# Substitutions in a nanobody against a RelE/ParE family toxin

A phenylalanine sits on one of the target's helices, with an isoleucine about a turn before it and an alanine about a turn after. The target is a bacterial type II toxin-antitoxin system toxin of the RelE/ParE family, from Pseudomonadota, and the sequence may represent just one domain.

Target sequence: MKDLDRLYEFGVEQFGLKQADRYFDGLIARFEIIARNPWLAPAVEHLLSGLRRSVYFSHSIYYLSDASGIQIIRILGREDVTQALR

Starting nanobody: QVQLQESGGGLVQAGGSLRLSCAASGTRLRFYYVGWYRQAPGKEREFVATILPTGSTNYADSVKGRFTISRDNAKNTVYLQMNSLKPEDTAVYYCAVGSIYNLNPGRRYDYWGQGTQVTVSS

Predicted starting complex, target first:
Amino acid sequence: MKDLDRLYEFGVEQFGLKQADRYFDGLIARFEIIARNPWLAPAVEHLLSGLRRSVYFSHSIYYLSDASGIQIIRILGREDVTQALR
Amino acid sequence: QVQLQESGGGLVQAGGSLRLSCAASGTRLRFYYVGWYRQAPGKEREFVATILPTGSTNYADSVKGRFTISRDNAKNTVYLQMNSLKPEDTAVYYCAVGSIYNLNPGRRYDYWGQGTQVTVSS
């Protein structure tokens, strides 16, 4: 899974190291929030059974959850979702 | 390919200090939780400390107040500062990293270092 690496490199390139680090610290902190309460984010069952989507600013975190924890499937920006749906 | 290299071990007198380093190549530690574990001869490997990508830390009770885990993302390295060392701290110390893509209570580590020996004499 390489969405974080791709998005981070893009963020550093576009906004510089400081701003990218700050944004991604918050994005990663959202993963911990999701793990504590996996059911708060809306389900997107029409895409994949059990899939949920948590929104963090301009990015969507797609994940599955079960009794053993959560698994992050994809992290997509608005432009990425458009391309993925084509 | 991800590789972890521990350094900073050695022989030290009780009450002394050491700083262990875990340098990573082949990945950005920024997106991994990092743990330090130790194993004394004849004992099971035991938890020492963890640091999350967000900087949040956790310690085993036996090392609280004496050990500090930290990270330097620019150097892709995690440190374990060990102060007030006791003979009971003698062990091989391992760093381990796990992806934040799989968060669960039983923490899974994808990669382990080969370990560095710490020996504390009385």

Nothing was measured: all structures and outcomes here came from a prediction model. A script chose the substitutions, and each variant was built on and compared with the current lead, initially the starting nanobody, whose position on the target was uncertain. Numbering is sequential along each chain, without an antibody scheme. Substituted residues always belong to the binder.

## L103→Q

L103→Q, in CDR3, was inferior by the score and was dropped. Glutamine replaced a hydrophobic side chain with a polar one, but neither design could be placed reliably, so contacts offered no explanation.

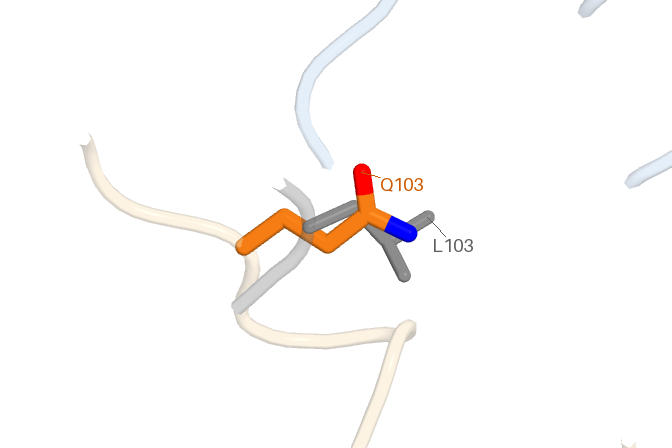
L103→Q, with the old binder laid onto the new pose and no target residue close enough to draw; close-ups show old side chains in gray, new ones in orange and target residues in blue. The close-ups each come from a single predicted structure, whose polar contacts are dashed; the text follows the consensus of the predictions, so the two can differ.

## I100→V

Predicted affinity rose with I100→V, which became the current lead. The nanobody now had a defined pose, with V100 of CDR3 against the target's helical I28 and F31. Valine keeps isoleucine's branched, hydrophobic character with one carbon fewer, and may have fitted this nonpolar patch more easily.

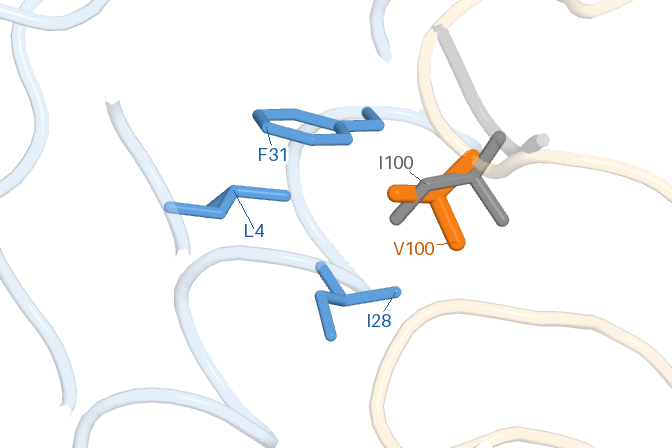
I100→V beside target L4, I28 and F31.

## L103→Y + N104→R + P105→L

The CDR3 combination L103→Y + N104→R + P105→L was computed to be favorable, and all three were carried forward. L103 had rested against target F31, A35 and I70, with a backbone hydrogen bond to I70. Tyrosine kept that bond and the F31 and I70 contacts, and traded A35 for packing and a hydrogen bond with E32.

N104 and P105 had only grazed target S68 and G69. R104 formed a salt bridge with D66, lay against G69, and hydrogen-bonded to S68 and the I70 backbone. L105 met A35 and S68 and made a backbone hydrogen bond to S68, plausibly using the amide hydrogen that proline lacks. Elsewhere, binder R30 reached target Y8, while binder Y101 left target M1 and gained hydrogen bonds with D3 and Q71. No single substitution could be credited.

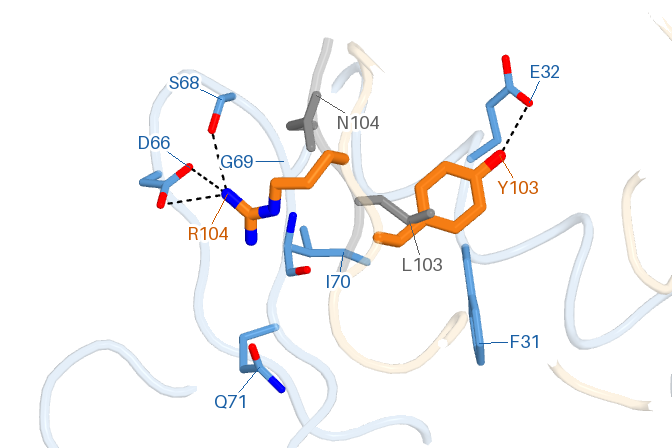
L103→Y and N104→R with target F31, E32, D66, S68, I70 and neighbors.

## Y101→S

Y101→S was inferior by the score and was not kept. This CDR3 tyrosine had contacted target K2, L4 and I72, hydrogen-bonded to the backbone of D3 and L4, and used its own backbone to bond with Q71 and I72. Serine retained only the I72 interactions, probably being too short to span the strand and the target's N-terminus. Binder Y103 also lost target F31 and its bond to E32, though some packing was gained nearby.

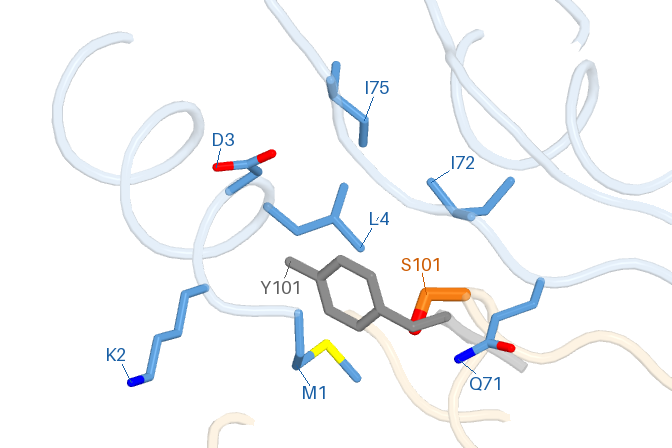
Y101→S among target K2, D3, L4, Q71 and I72.

## T54→V + Y103→E + L105→Y

Predicted affinity fell sharply for T54→V + Y103→E + L105→Y, and the current lead stood. T54 in CDR2 had touched target D25 and I28, Y103 had covered F31, E32 and I70, and L105 had met A35 and S68. The variant had no dependable pose. Glutamate beside the target's acidic E32 may have been repelled, but the other substitutions could also have been responsible.

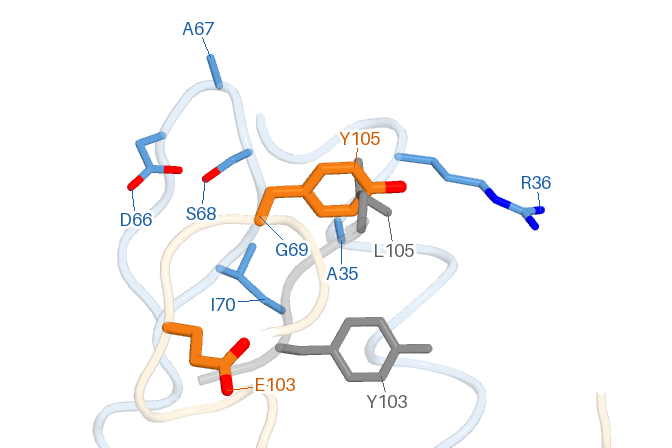
L105→Y and Y103→E, laid onto the earlier design's pose, near target A35, R36, S68 and I70.

## R28→K + Y101→H

R28→K + Y101→H was computed to be strongly unfavorable and was discarded. R28 in CDR1 had formed a salt bridge with target E9, and Y101 had linked the target's N-terminus to I72. Lysine keeps the charge and histidine keeps a ring, yet the complex could no longer be modelled with confidence. Both are shorter than the residues they replaced, so lost reach was a possible cause.

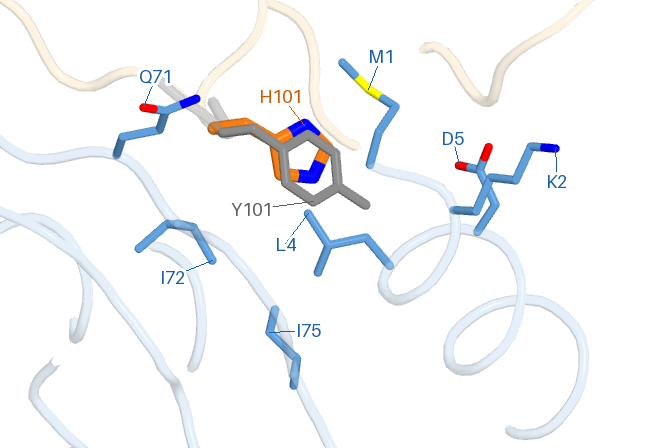
Y101→H near target K2, L4, Q71 and I72.

## S99→H + R107→L

S99→H + R107→L, both in CDR3, proved superior by the score and gave the next lead. Neither original residue had held a consistent contact. H99 brushed target M1 and L4, while L107 remained unengaged. Binder Y101 regained target M1 but lost its hydrogen bonds to D3 and L4, and binder Y103 lost target F31. These mixed changes did not explain the gain.

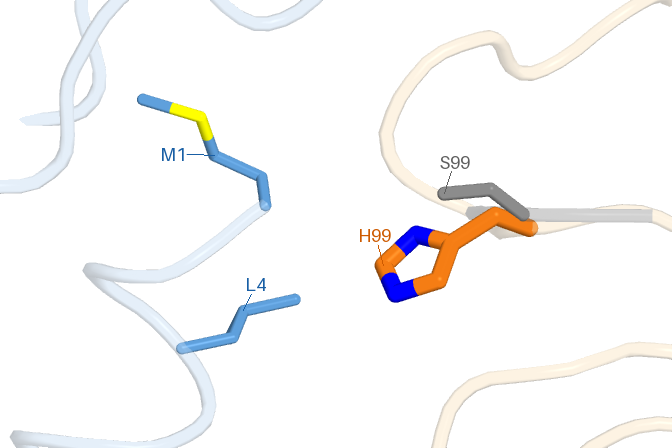
S99→H beside target M1 and L4.

## H99→Y + Y101→V

With H99→Y + Y101→V, predicted affinity dropped steeply, and the pair was rejected. H99 had made only glancing contact, whereas Y101 had lain against target M1, L4, I72 and I75. No reliable pose remained. Valine is hydrophobic but perhaps too small for that surface, although crowding by Y99 could not be excluded.

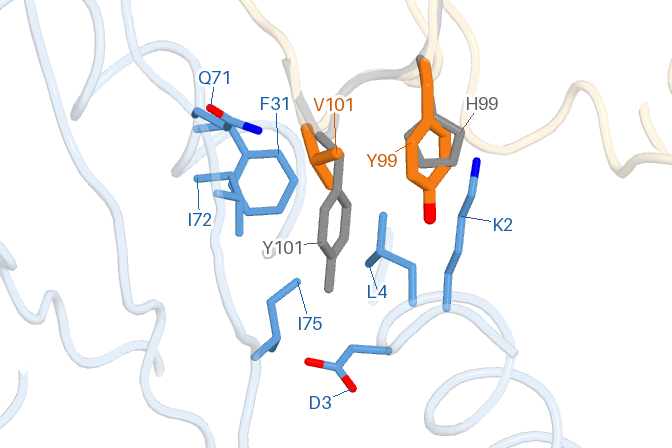
Y101→V and H99→Y near target L4, F31, I72 and I75.

## S56→I

S56→I left predicted affinity essentially unchanged, so serine stayed. Neither side chain at this CDR2 position engaged the target consistently, and the added hydrophobic surface apparently had nothing to cover.

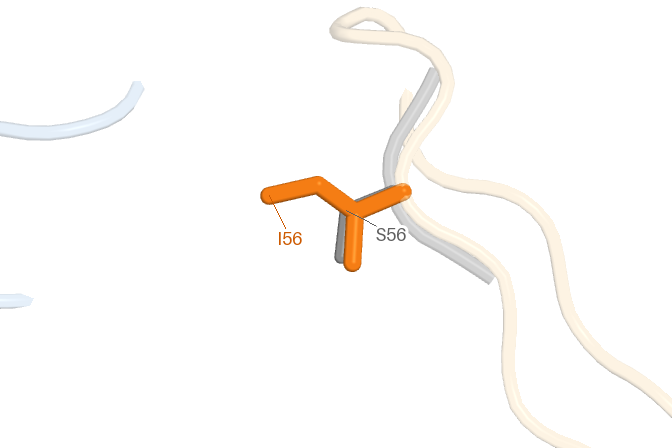
S56→I, with no target residue close enough to draw.

## R28→P + Y103→M

R28→P + Y103→M was far inferior by the score and was set aside. R28 had paired with target E9, and Y103 had contacted E32, A35 and I70. The variant's placement was uncertain. Proline cannot form a salt bridge, and flexible methionine lacks tyrosine's flat ring, so either loss might have mattered.

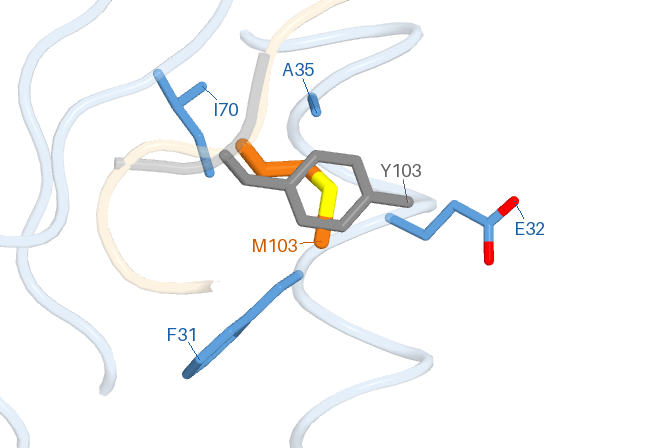
Y103→M near target F31, E32, A35 and I70.

## V100→P + Y101→W + L105→S

A large fall in predicted affinity followed V100→P + Y101→W + L105→S, and none was retained. The original residues had covered target F31, the patch around L4 and I72, and A35, R36 and S68, respectively. The model gave no trustworthy pose afterward. Proline restricts the backbone, tryptophan adds bulk and serine removes nonpolar surface, but their effects could not be separated.

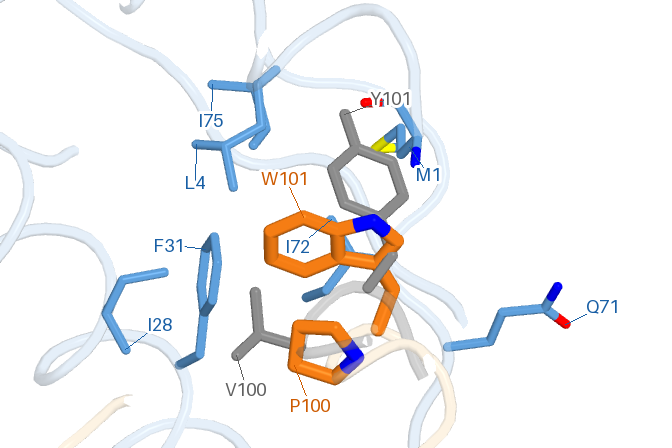
Y101→W and V100→P near target L4, I28, F31 and I72.

## L52→Q + T54→I + L105→Y

L52→Q + T54→I + L105→Y was computed to be highly unfavorable, leaving the current lead in place. L52 in CDR2 had no lasting contact, T54 had met target D25 and I28, and L105 had sat against A35, R36 and S68. The pose again became unreliable. Like the earlier variant containing Y105, this one also removed the hydroxyl of T54, so the two positions remained equally suspect.

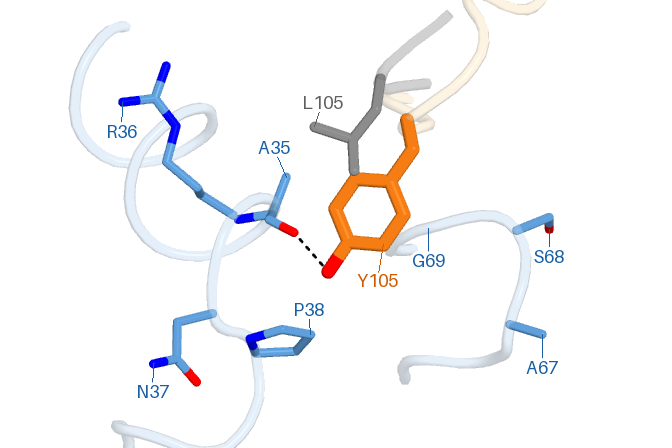
L105→Y near target A35, R36 and S68.

## Y101→K + N102→H

Y101→K + N102→H ranked as far inferior by the score and was not adopted. K101 kept target M1 and I72, including the I72 backbone bond, but lost L4, I75 and the bond to Q71. H102 touched Q71 as asparagine had. Binder R104 lost G69 and its bond to I70, while binder R30 gained a bond to the D21 backbone. A charged, flexible chain was probably a poor replacement for a ring on this hydrophobic patch, though histidine may have contributed.

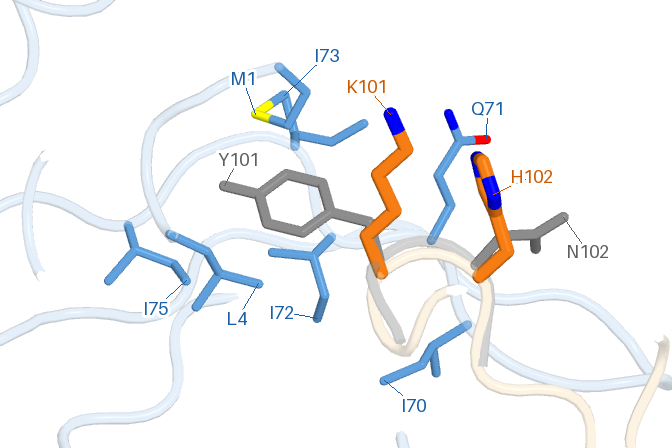
Y101→K and N102→H with target M1, L4, Q71, I72 and I75.

## G106→V + Y109→F

Predicted affinity rose with G106→V + Y109→F, and both were carried forward. Neither CDR3 position contacted the target consistently, before or after. Binder Y101 recovered its hydrogen bonds to target D3 and L4, and R104 settled against S68, while N102 loosened from Q71. The effect was presumably indirect, perhaps because valine restricted a loop that glycine had left flexible.

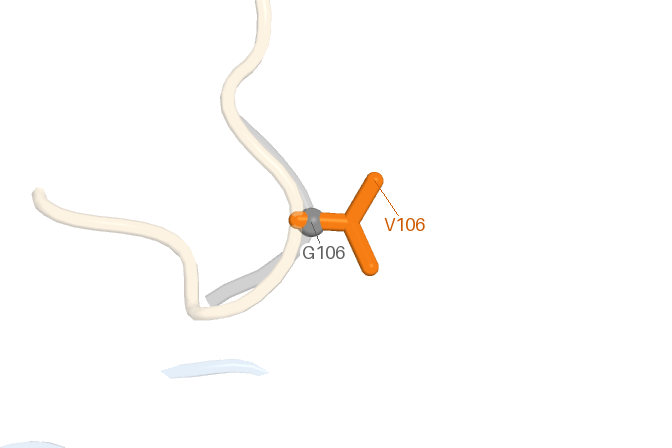
G106→V, with no target residue near enough to draw.

## R28→K + N102→D + L105→A

R28→K + N102→D + L105→A was computed to be markedly unfavorable and was abandoned. K28 touched target Y8 in place of the E9 salt bridge. N102 had skimmed I70 and Q71, and D102 skimmed only I70. A105 kept the backbone bond to S68 but lost leucine's packing against A35, R36 and S68. Binder Y101, Y103 and R104 also shed contacts, suggesting a general loosening.

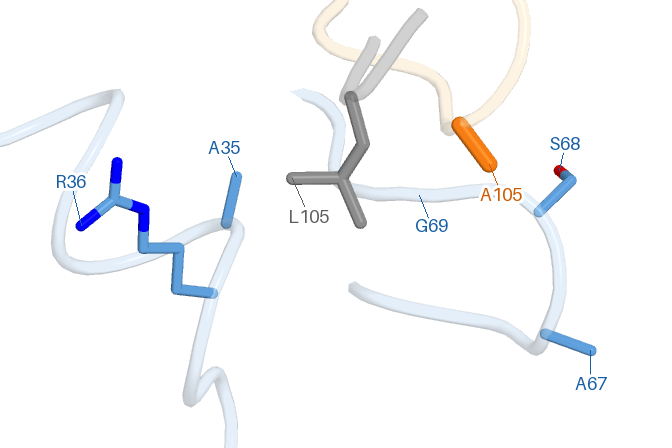
L105→A near target A35, R36 and S68.

## Y103→S

Y103→S alone made predicted affinity fall sharply, so tyrosine stayed. Y103 had covered target F31, E32, A35 and I70 and bonded to the I70 backbone. With serine, the nanobody could not be placed reliably. Serine could in principle make the same backbone bond, which suggested that the large side chain was what mattered.

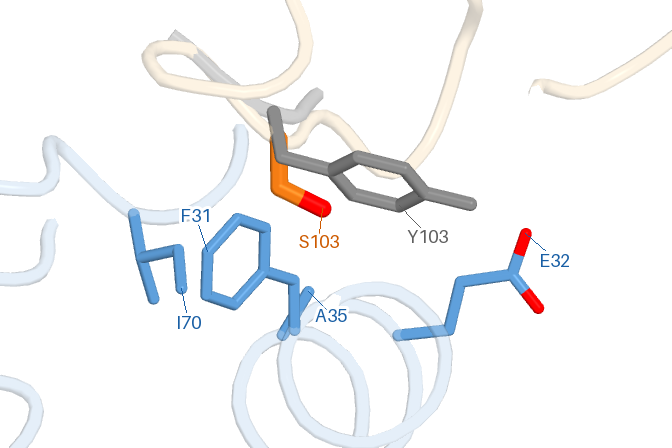
Y103→S near target F31, E32, A35 and I70.

## The resulting design

The best design overall carried S99→H + I100→V + L103→Y + N104→R + P105→L + G106→V + R107→L + Y109→F, all in CDR3. It was far superior to the start by the score, although its predicted interface was only moderately confident.

Final nanobody: QVQLQESGGGLVQAGGSLRLSCAASGTRLRFYYVGWYRQAPGKEREFVATILPTGSTNYADSVKGRFTISRDNAKNTVYLQMNSLKPEDTAVYYCAVGHVYNYRLVLRFDYWGQGTQVTVSS

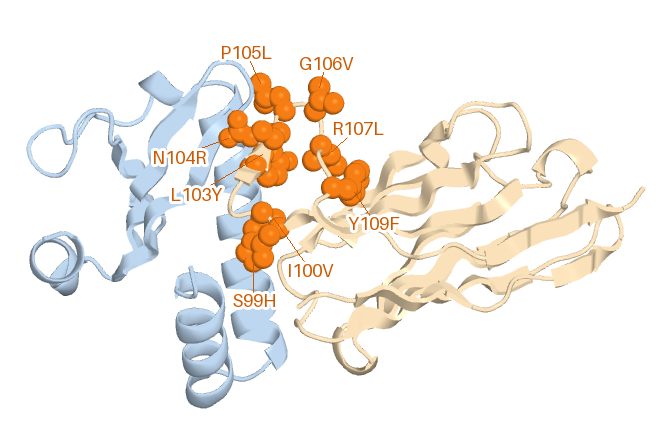
The whole final complex, with the target pale blue, the binder pale orange and side chains differing from the start as orange spheres.

## What this target wants

The predictions favored a CDR3 that hydrogen-bonded along the backbone of target S68, I70 and I72 while covering the neighboring helices. They favored a compact valine at binder position 100 against target F31, tyrosine at 101 between L4 and I72, and tyrosine at 103 across F31, E32, A35 and I70. Arginine at 104 beside D66 and leucine at 105 against A35 and R36 fitted too, though neither was tested alone.

In the modelled CDR1, binder R28 paired with target E9, binder R30 with D21 and D25, and binder F31 nestled against L4, Y8, F24 and I28. Binder P53 and T54 also covered target I28.

The predictions argued most directly against shrinking either CDR3 tyrosine to serine. Every variant that replaced Y101, Y103, R28, T54 or L105 once the interface had formed was inferior, although most carried several substitutions. Later gains came from CDR3 positions with little direct contact, so the predictions favored preserving the anchoring side chains and varying the loop around them.